# Recognizing a VOC domain-containing protein with a minibinder

The site on this VOC domain-containing protein poses a problem of mixed chemistry. Its strands expose aromatic and aliphatic side chains, while the surrounding loops carry both acids and bases. A binder must cover the nonpolar surface and also compensate any charged group that it takes away from water.

Target sequence: MHHSRLSTLVIDCQVDDLATATAFWSKALGKPVASPDQDGDGRYAELRTAADEPIILLQKVEHASRVHLDIETDDLDAEVARLERLGARRIAFVRERWWVMEAPGGHRFCVVKPQRETFGPHLNRWD

Starting binder, 66 residues: MLTKREKLIAAFEELYEREGFEYDESDLEGVYALFDLLQDNGYKVNRDTYTLSDIASAYRAFREAR

The two are predicted to dock like this:
């Protein structure tokens, strides 16, 4: 038995400067930009969402713009095995910490440990 | 009472003493790895109270002080 939920929406932006896309999505979604790293080089940004909402991130990418989803779980091995049975394939186990997978439709996504203080209450339960 | 930044820097100093590590905090994968590193070692960090920017900024300060 293990649990999962939608964790994060990552907005991949094929852009030279992430600032315009970040401002657009912040205003379009009504979510303020979370604590920008003014000393960083602007390769990613985070929007502030409620504890019971997915985290929303933006990042600069070299490939065509897309959105990908992260799934968080209390048991990485069990969740990855379940997703494989549904037709996903493993791509990489990154830094021994999370999985990158590819869904049957060709979309890449990550399977990660819980990101927020509370894991719940709206969890999928898998036996 | 330590600030969030001071707590993170102290955590990185403690962890580095036990195991060397190096990440690129300007890259999303790198800052995720730093976040996971802190959680795996029992530090109380989560995305409700610490942004990726908090982690990246503190790690940069830790690296520059070495």

All structures and binding effects described here are computed, and none is measured. Each trial makes one or more substitutions in the incumbent, the best design so far, and is judged against it. The starting binder is the first incumbent.

## Trial 1: L28A/R60G

The L28A/R60G pair is predicted to destabilize the complex severely. In the incumbent, L28 of helix 2 rests against target Y44, L57 and Q59, while R60 of helix 3 forms a salt bridge with target D37. The variant cannot be placed reliably. Lost nonpolar bulk and a lost charge pair could each be responsible, and both substitutions are discarded.

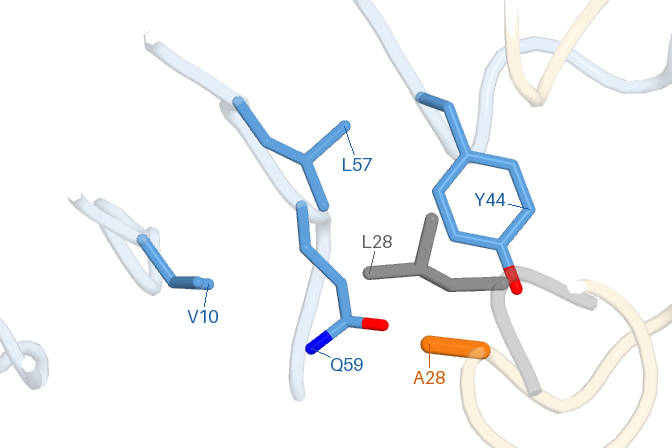
L28A beside target V10, Y44, L57 and Q59, with the old side chain in gray, the new one in orange and target residues in blue. Only one of the repeated predictions is pictured each time, with dashes for its possible hydrogen bonds; only those that persist from model to model count as bonds in the text.

## Trial 2: S57H

S57H is predicted to leave the stability of the complex essentially unchanged. The binder's serine, in helix 3, only grazes target D37, and histidine likewise grazes target D39. Nearby, binder S53 trades hydrogen bonds to the target backbone for one to target S35, and binder R60 gains a salt bridge with target D41. Position 57 appears peripheral, and the incumbent stays.

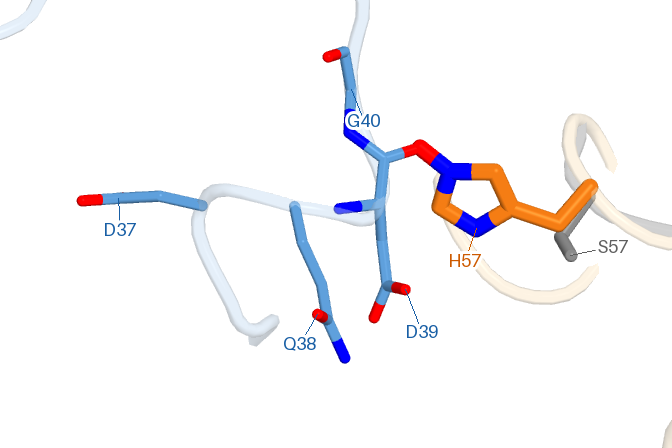
S57H near target D37, Q38, D39 and G40.

## Trial 3: D24S

With D24S, the prediction is a less stable complex. The binder's loop aspartate forms a salt bridge with target R43, which neutral serine cannot reproduce. The variant's binding geometry is uncertain, but the loss of that pairing is a plausible cause. D24 is retained.

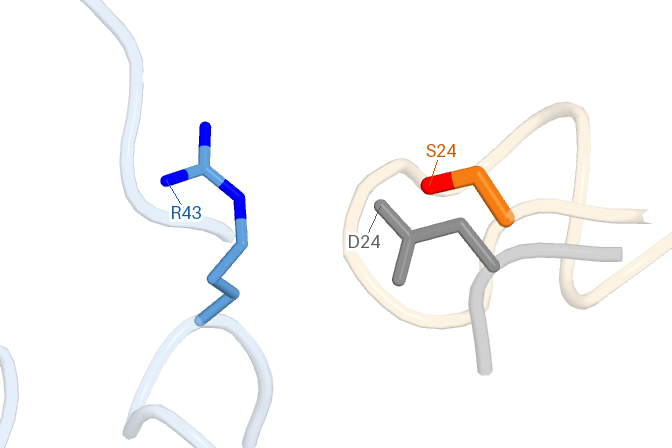
D24S with target R43.

## Trial 4: A33I/D36P

Together, A33I and D36P are predicted to destabilize the complex greatly, and neither is kept. Both lie in helix 2, where A33 contacts target W98 and D36 contacts target R97. No dependable model of the new interface emerges. Isoleucine may crowd the tryptophan, and proline, lacking an amide hydrogen, may disrupt the helix.

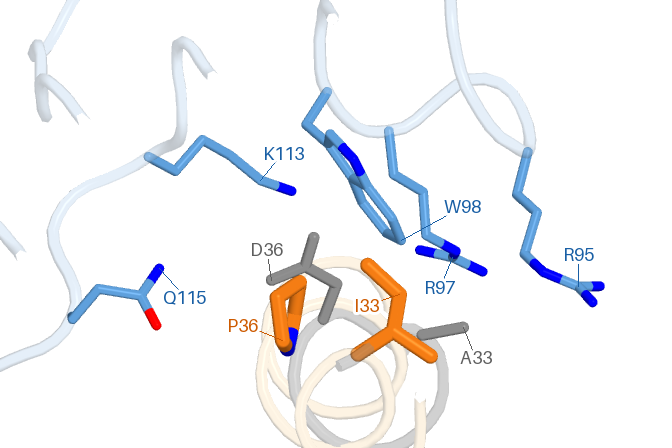
A33I/D36P laid onto the earlier design's pose, near target R95, R97, W98 and K113.

## Trial 5: L28V

L28V is predicted to destabilize the complex. Valine preserves the nonpolar character of binder L28 but is shorter and branches closer to the backbone. Although its placement is unresolved, it probably cannot span target Y44, L57 and Q59 as leucine does. Leucine stays.

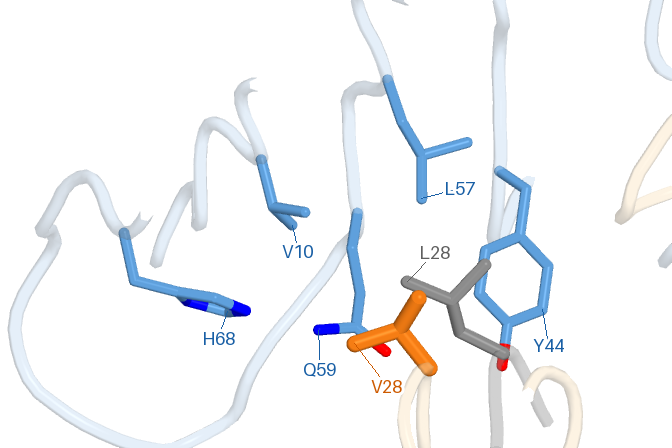
L28V among target V10, Y44, L57, Q59 and H68.

## Trial 6: L28I/L37I

Combining L28I with L37I also gives a predicted destabilization, so the incumbent stands. These helix 2 leucines lie against the target's Y44 patch and R97, respectively, and the variant has no well-defined pose. Isoleucine matches leucine in size, which suggests that shape or helix preference matters at one or both positions.

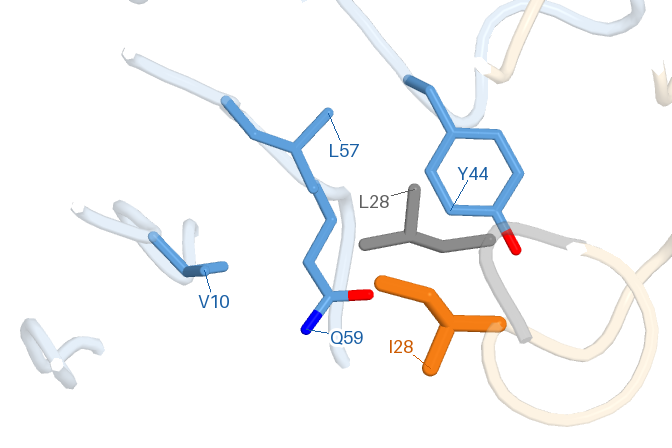
L28I facing target V10, Y44, L57 and Q59.

## Trial 7: E25D

Shortening the binder's loop glutamate by E25D is predicted to destabilize the complex. E25 hydrogen bonds to target Y44 through its backbone, which aspartate shares. With no trustworthy structure for the variant, the contacts leave the result unexplained. E25 remains.

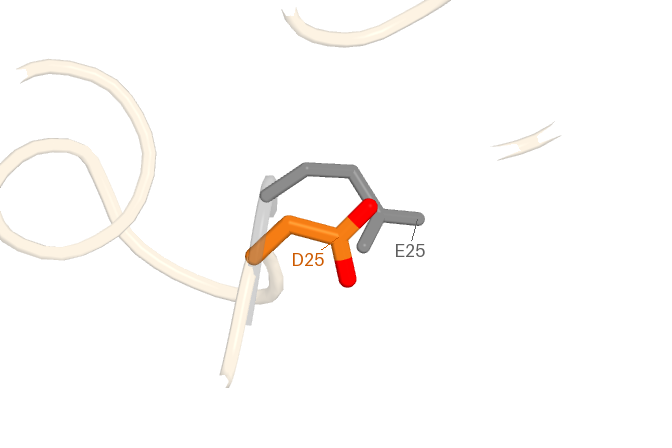
E25D laid onto the earlier design's pose, with no target residue close enough to be drawn.

## Trial 8: E25D/D27Q

The complex is predicted to lose stability with E25D/D27Q, and the pair is set aside. Binder D27, in the same loop, only brushes target R43 and Y44, and the variant's contacts are unknown. Because E25D is unfavorable alone, little can be concluded about glutamine at 27.

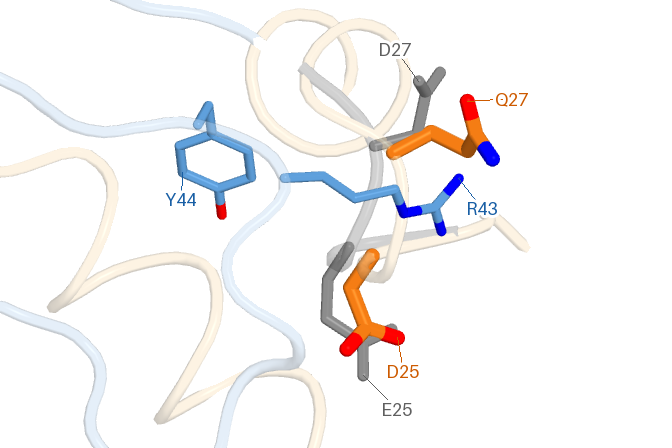
E25D/D27Q laid onto the earlier design's pose, beside target R43 and Y44.

## Trial 9: E25R

The charge reversal E25R is predicted to destabilize the complex and is not adopted. Whether the backbone bond to target Y44 survives is unclear, as the binder's position is poorly determined. Since aspartate also fares badly here, charge alone cannot account for the preference for glutamate.

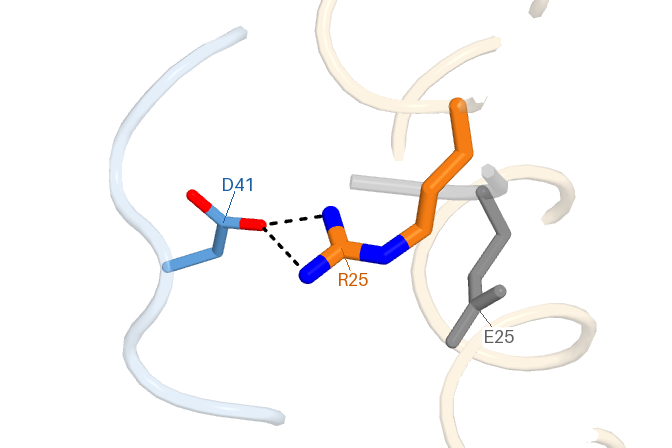
E25R near target D41.

## Trial 10: E25Y/E29I

For E25Y/E29I, destabilization is the predicted result. Besides altering the loop, the pair removes the helix 2 glutamate that lies against target V94 and W98. Isoleucine might seem suited to such neighbors, but the modelled arrangement is too uncertain to tell, and the tyrosine could explain the loss by itself. Both glutamates stay.

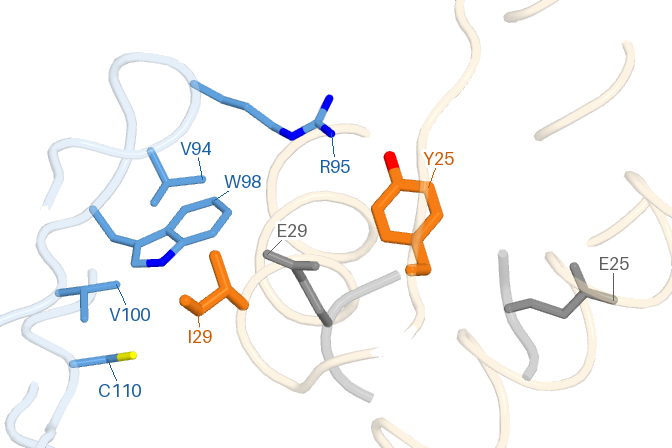
E25Y/E29I with target V94, R95, W98, V100 and C110.

## Trial 11: E25D/D48L

E25D/D48L is predicted to make the complex less stable and is dropped. The binder's loop residue D48 forms a salt bridge with target R116 and a hydrogen bond to the backbone of target E117. Leucine's side chain can make neither. However, no clear binding mode emerges, and the accompanying E25D obscures the leucine's cost.

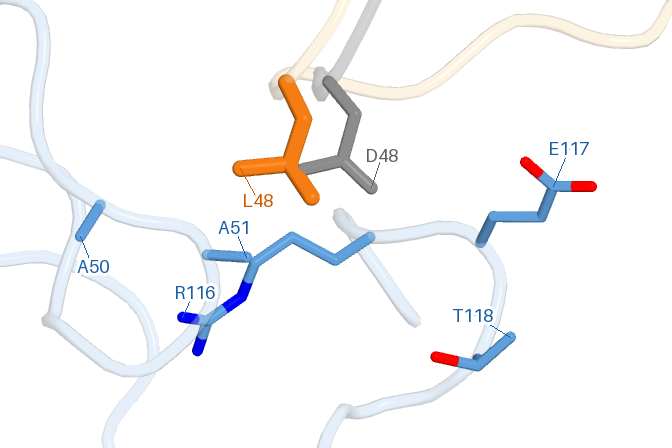
D48L beside target A51, R116, E117 and T118.

## Trial 12: A56L

Enlarging the binder's A56 to leucine is predicted to destabilize the complex. The helix 3 alanine sits at the edge of contact with target D37 and Y44. The variant cannot be positioned with confidence, so crowding is only a possible explanation. Alanine is kept.

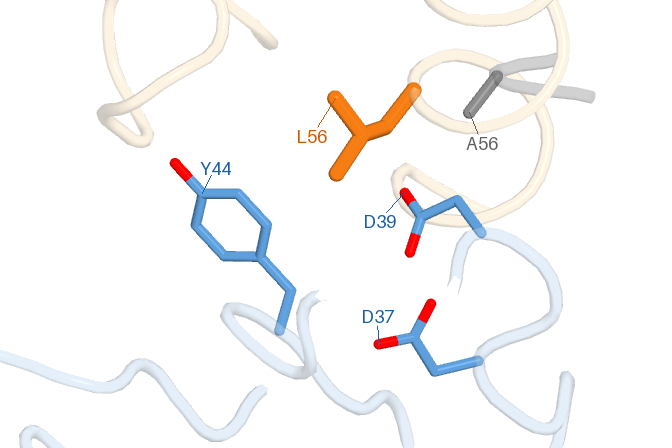
A56L near target D37, D39 and Y44.

## Trial 13: S26G/D48E

A large destabilization is predicted for S26G/D48E, leaving the incumbent in place. Binder S26 makes a backbone hydrogen bond to target R43, and glycine may loosen that loop. Glutamate keeps the charge of D48 but may overreach target R116 and E117. Both ideas are conjecture, since the substitutions come together and yield no reliable structure.

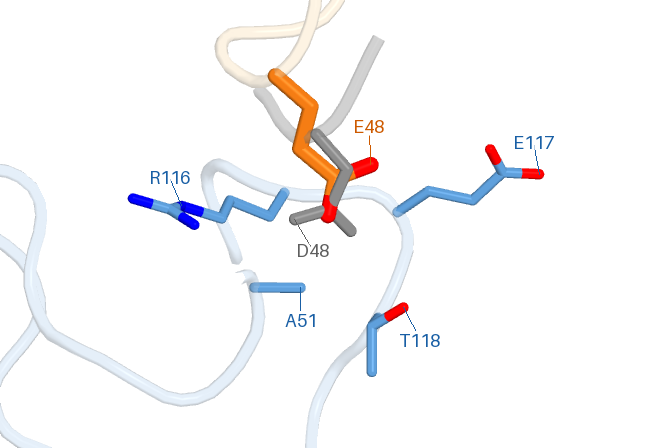
D48E with target A51, R116, E117 and T118.

## Trial 14: L28V/D36E

Pairing L28V with D36E is predicted to destabilize the complex, and neither is carried forward. The original helix 2 residues contact the target's Y44 patch and R97, but the new contacts cannot be established. L28V is already unfavorable alone, so the effect of a longer acid at 36 remains open.

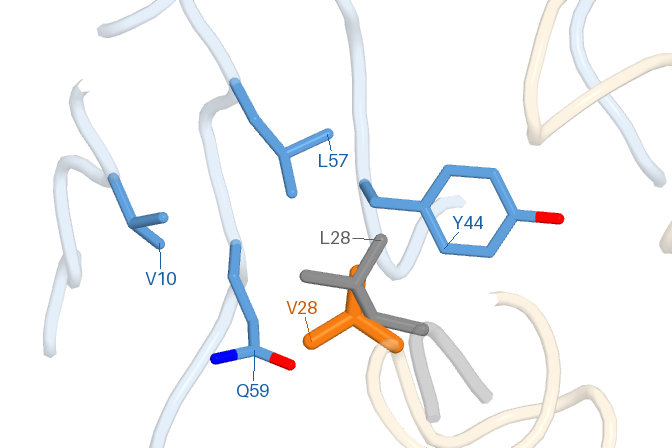
L28V against target V10, Y44, L57 and Q59.

## Trial 15: E29M

E29M is predicted to lower the stability of the complex. Methionine keeps the contact with target W98 but gives up target V94. Elsewhere, binder F35 leaves target Q115 and binder S53 loses its hydrogen bonds to the target backbone, although binder R60 gains a salt bridge with target D41. The nonpolar replacement seems to shift the fit without improving it, and E29 stays.

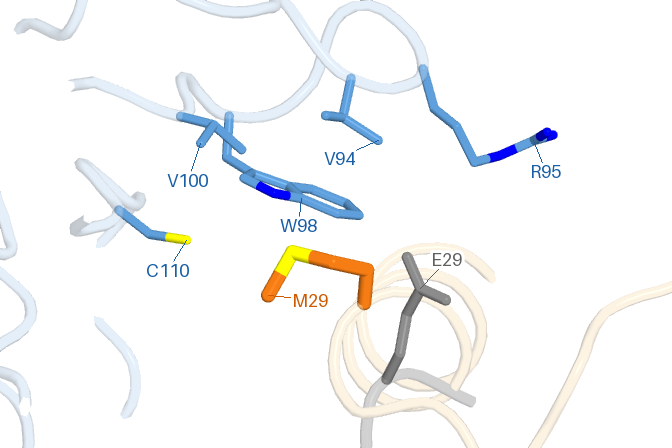
E29M among target V94, R95, W98, V100 and C110.

## Trial 16: S26N/Y32K

S26N/Y32K is predicted to stabilize the complex greatly. In helix 2, Y32 lies against target L57 and W98. Lysine keeps the W98 contact and forms a new salt bridge with target D70. In the loop, N26 preserves the backbone bond to target R43 and adds contact with target D41.

Lysine plausibly suits this spot because its hydrocarbon stem can lie along a ring while its charged tip reaches an acid. Neither substitution is tested alone, so the credit belongs to the pair, and this design becomes the incumbent.

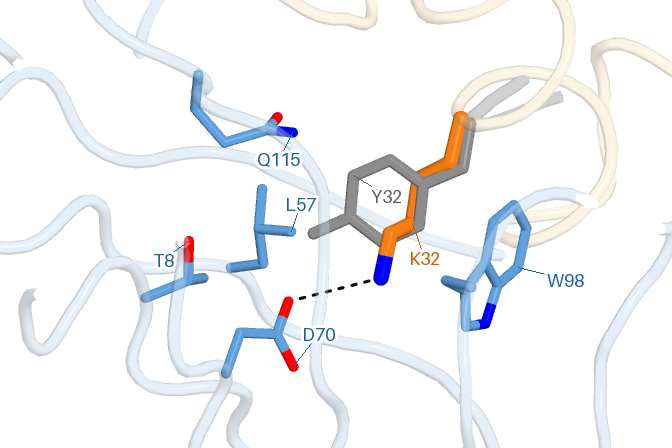
Y32K with target T8, L57, D70, W98 and Q115.

## Trial 17: D48T

In the new incumbent, D48T is predicted to destabilize the complex. Threonine scarcely reaches target R116 and E117, forfeiting the aspartate's salt bridge and its hydrogen bond to the target backbone. Those interactions apparently outweigh any repulsion between binder D48 and target E117, so D48 is retained.

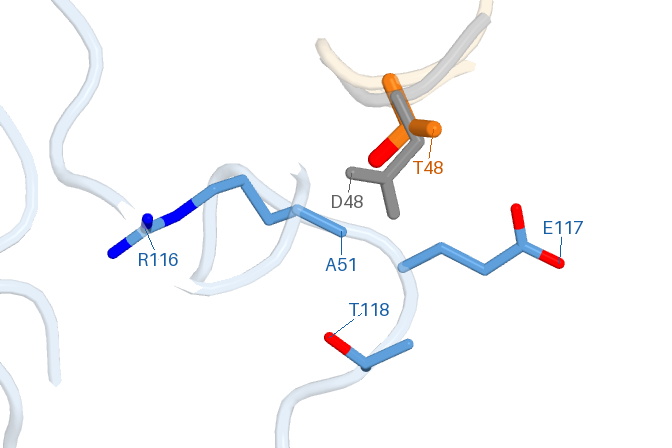
D48T near target A51, R116, E117 and T118.

## Trial 18: D36M

Replacing binder D36 with methionine is predicted to stabilize the complex. The aspartate touches target R97 without forming a salt bridge. Methionine keeps that contact and extends to target W98 and V112, while binder K32 loses its contact with W98. A flexible, uncharged side chain probably covers this nonpolar surface better than a short acid can. D36M joins the incumbent.

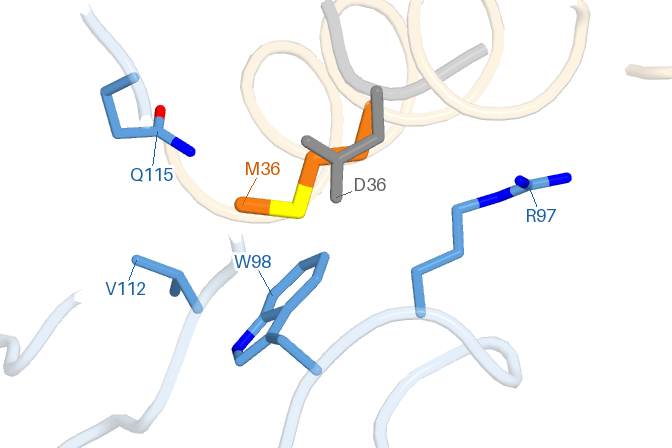
D36M among target R97, W98, V112 and Q115.

## Trial 19: D40Y

D40Y brings a predicted stabilization of the complex and is carried forward. The helix 2 aspartate forms salt bridges with target R97 and K113. Tyrosine instead lies against both and hydrogen bonds to the R97 backbone, while binder Y23 gains a hydrogen bond to R97.

Binder E25 loses its backbone bond to target Y44, and binder E29 loses target V94 and a salt bridge with target R95. The net gain suggests that an aromatic ring against long basic side chains can be worth more than charge pairs, which must compete with water.

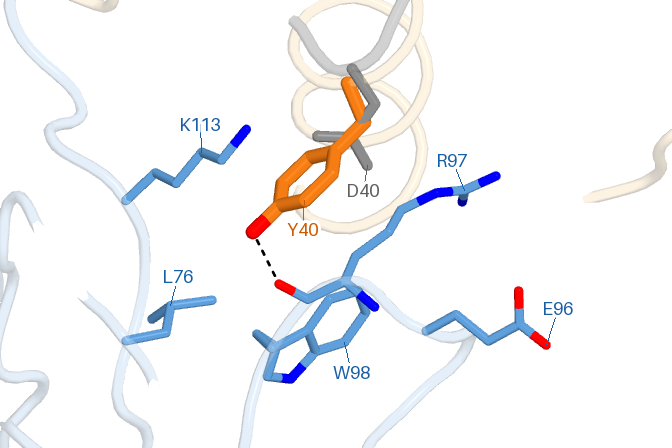
D40Y with target L76, E96, R97, W98 and K113.

## The resulting design

The best design carries S26N/Y32K/D36M/D40Y. It is predicted to form a far more stable complex than the starting binder, and its interface is modelled with confidence.

Final sequence: MLTKREKLIAAFEELYEREGFEYDENDLEGVKALFMLLQYNGYKVNRDTYTLSDIASAYRAFREAR

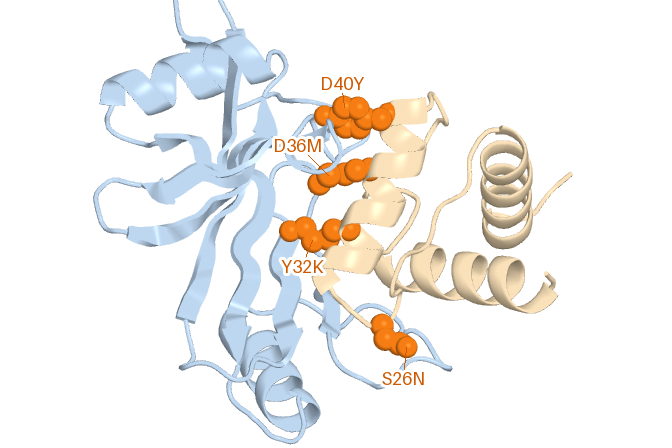
The whole final complex, with the target in pale blue, the binder in pale orange and the side chains that differ from the start as orange spheres.

## What this target wants from a binder

The predictions favor an interface built around helix 2, with side chains matched to each patch. Binder position 28 calls for leucine against target Y44, L57 and Q59, position 36 for methionine against target W98 and V112, and position 40 for tyrosine against target R97 and K113. Lysine at 32, reaching target D70, is favored in combination with asparagine at 26 beside target D41 and R43.

In the binder's loops, the predictions favor aspartates at 24 and 48, paired with target R43 and R116. The modelled interface also includes salt bridges from binder R47 to target E46 and from binder R60 to target D37, though neither is tested in isolation.

The computed results argue against shortening L28, neutralizing D24 or D48, enlarging A56, putting methionine at 29, or replacing E25 with aspartate or arginine. Proline within helix 2 and glycine at 26 or 60 are suspect, but appear only alongside other substitutions. Overall, the predictions favor keeping the loop charge pairs while covering the surface around target R97, W98 and V112 with larger, uncharged side chains at binder positions 36 and 40.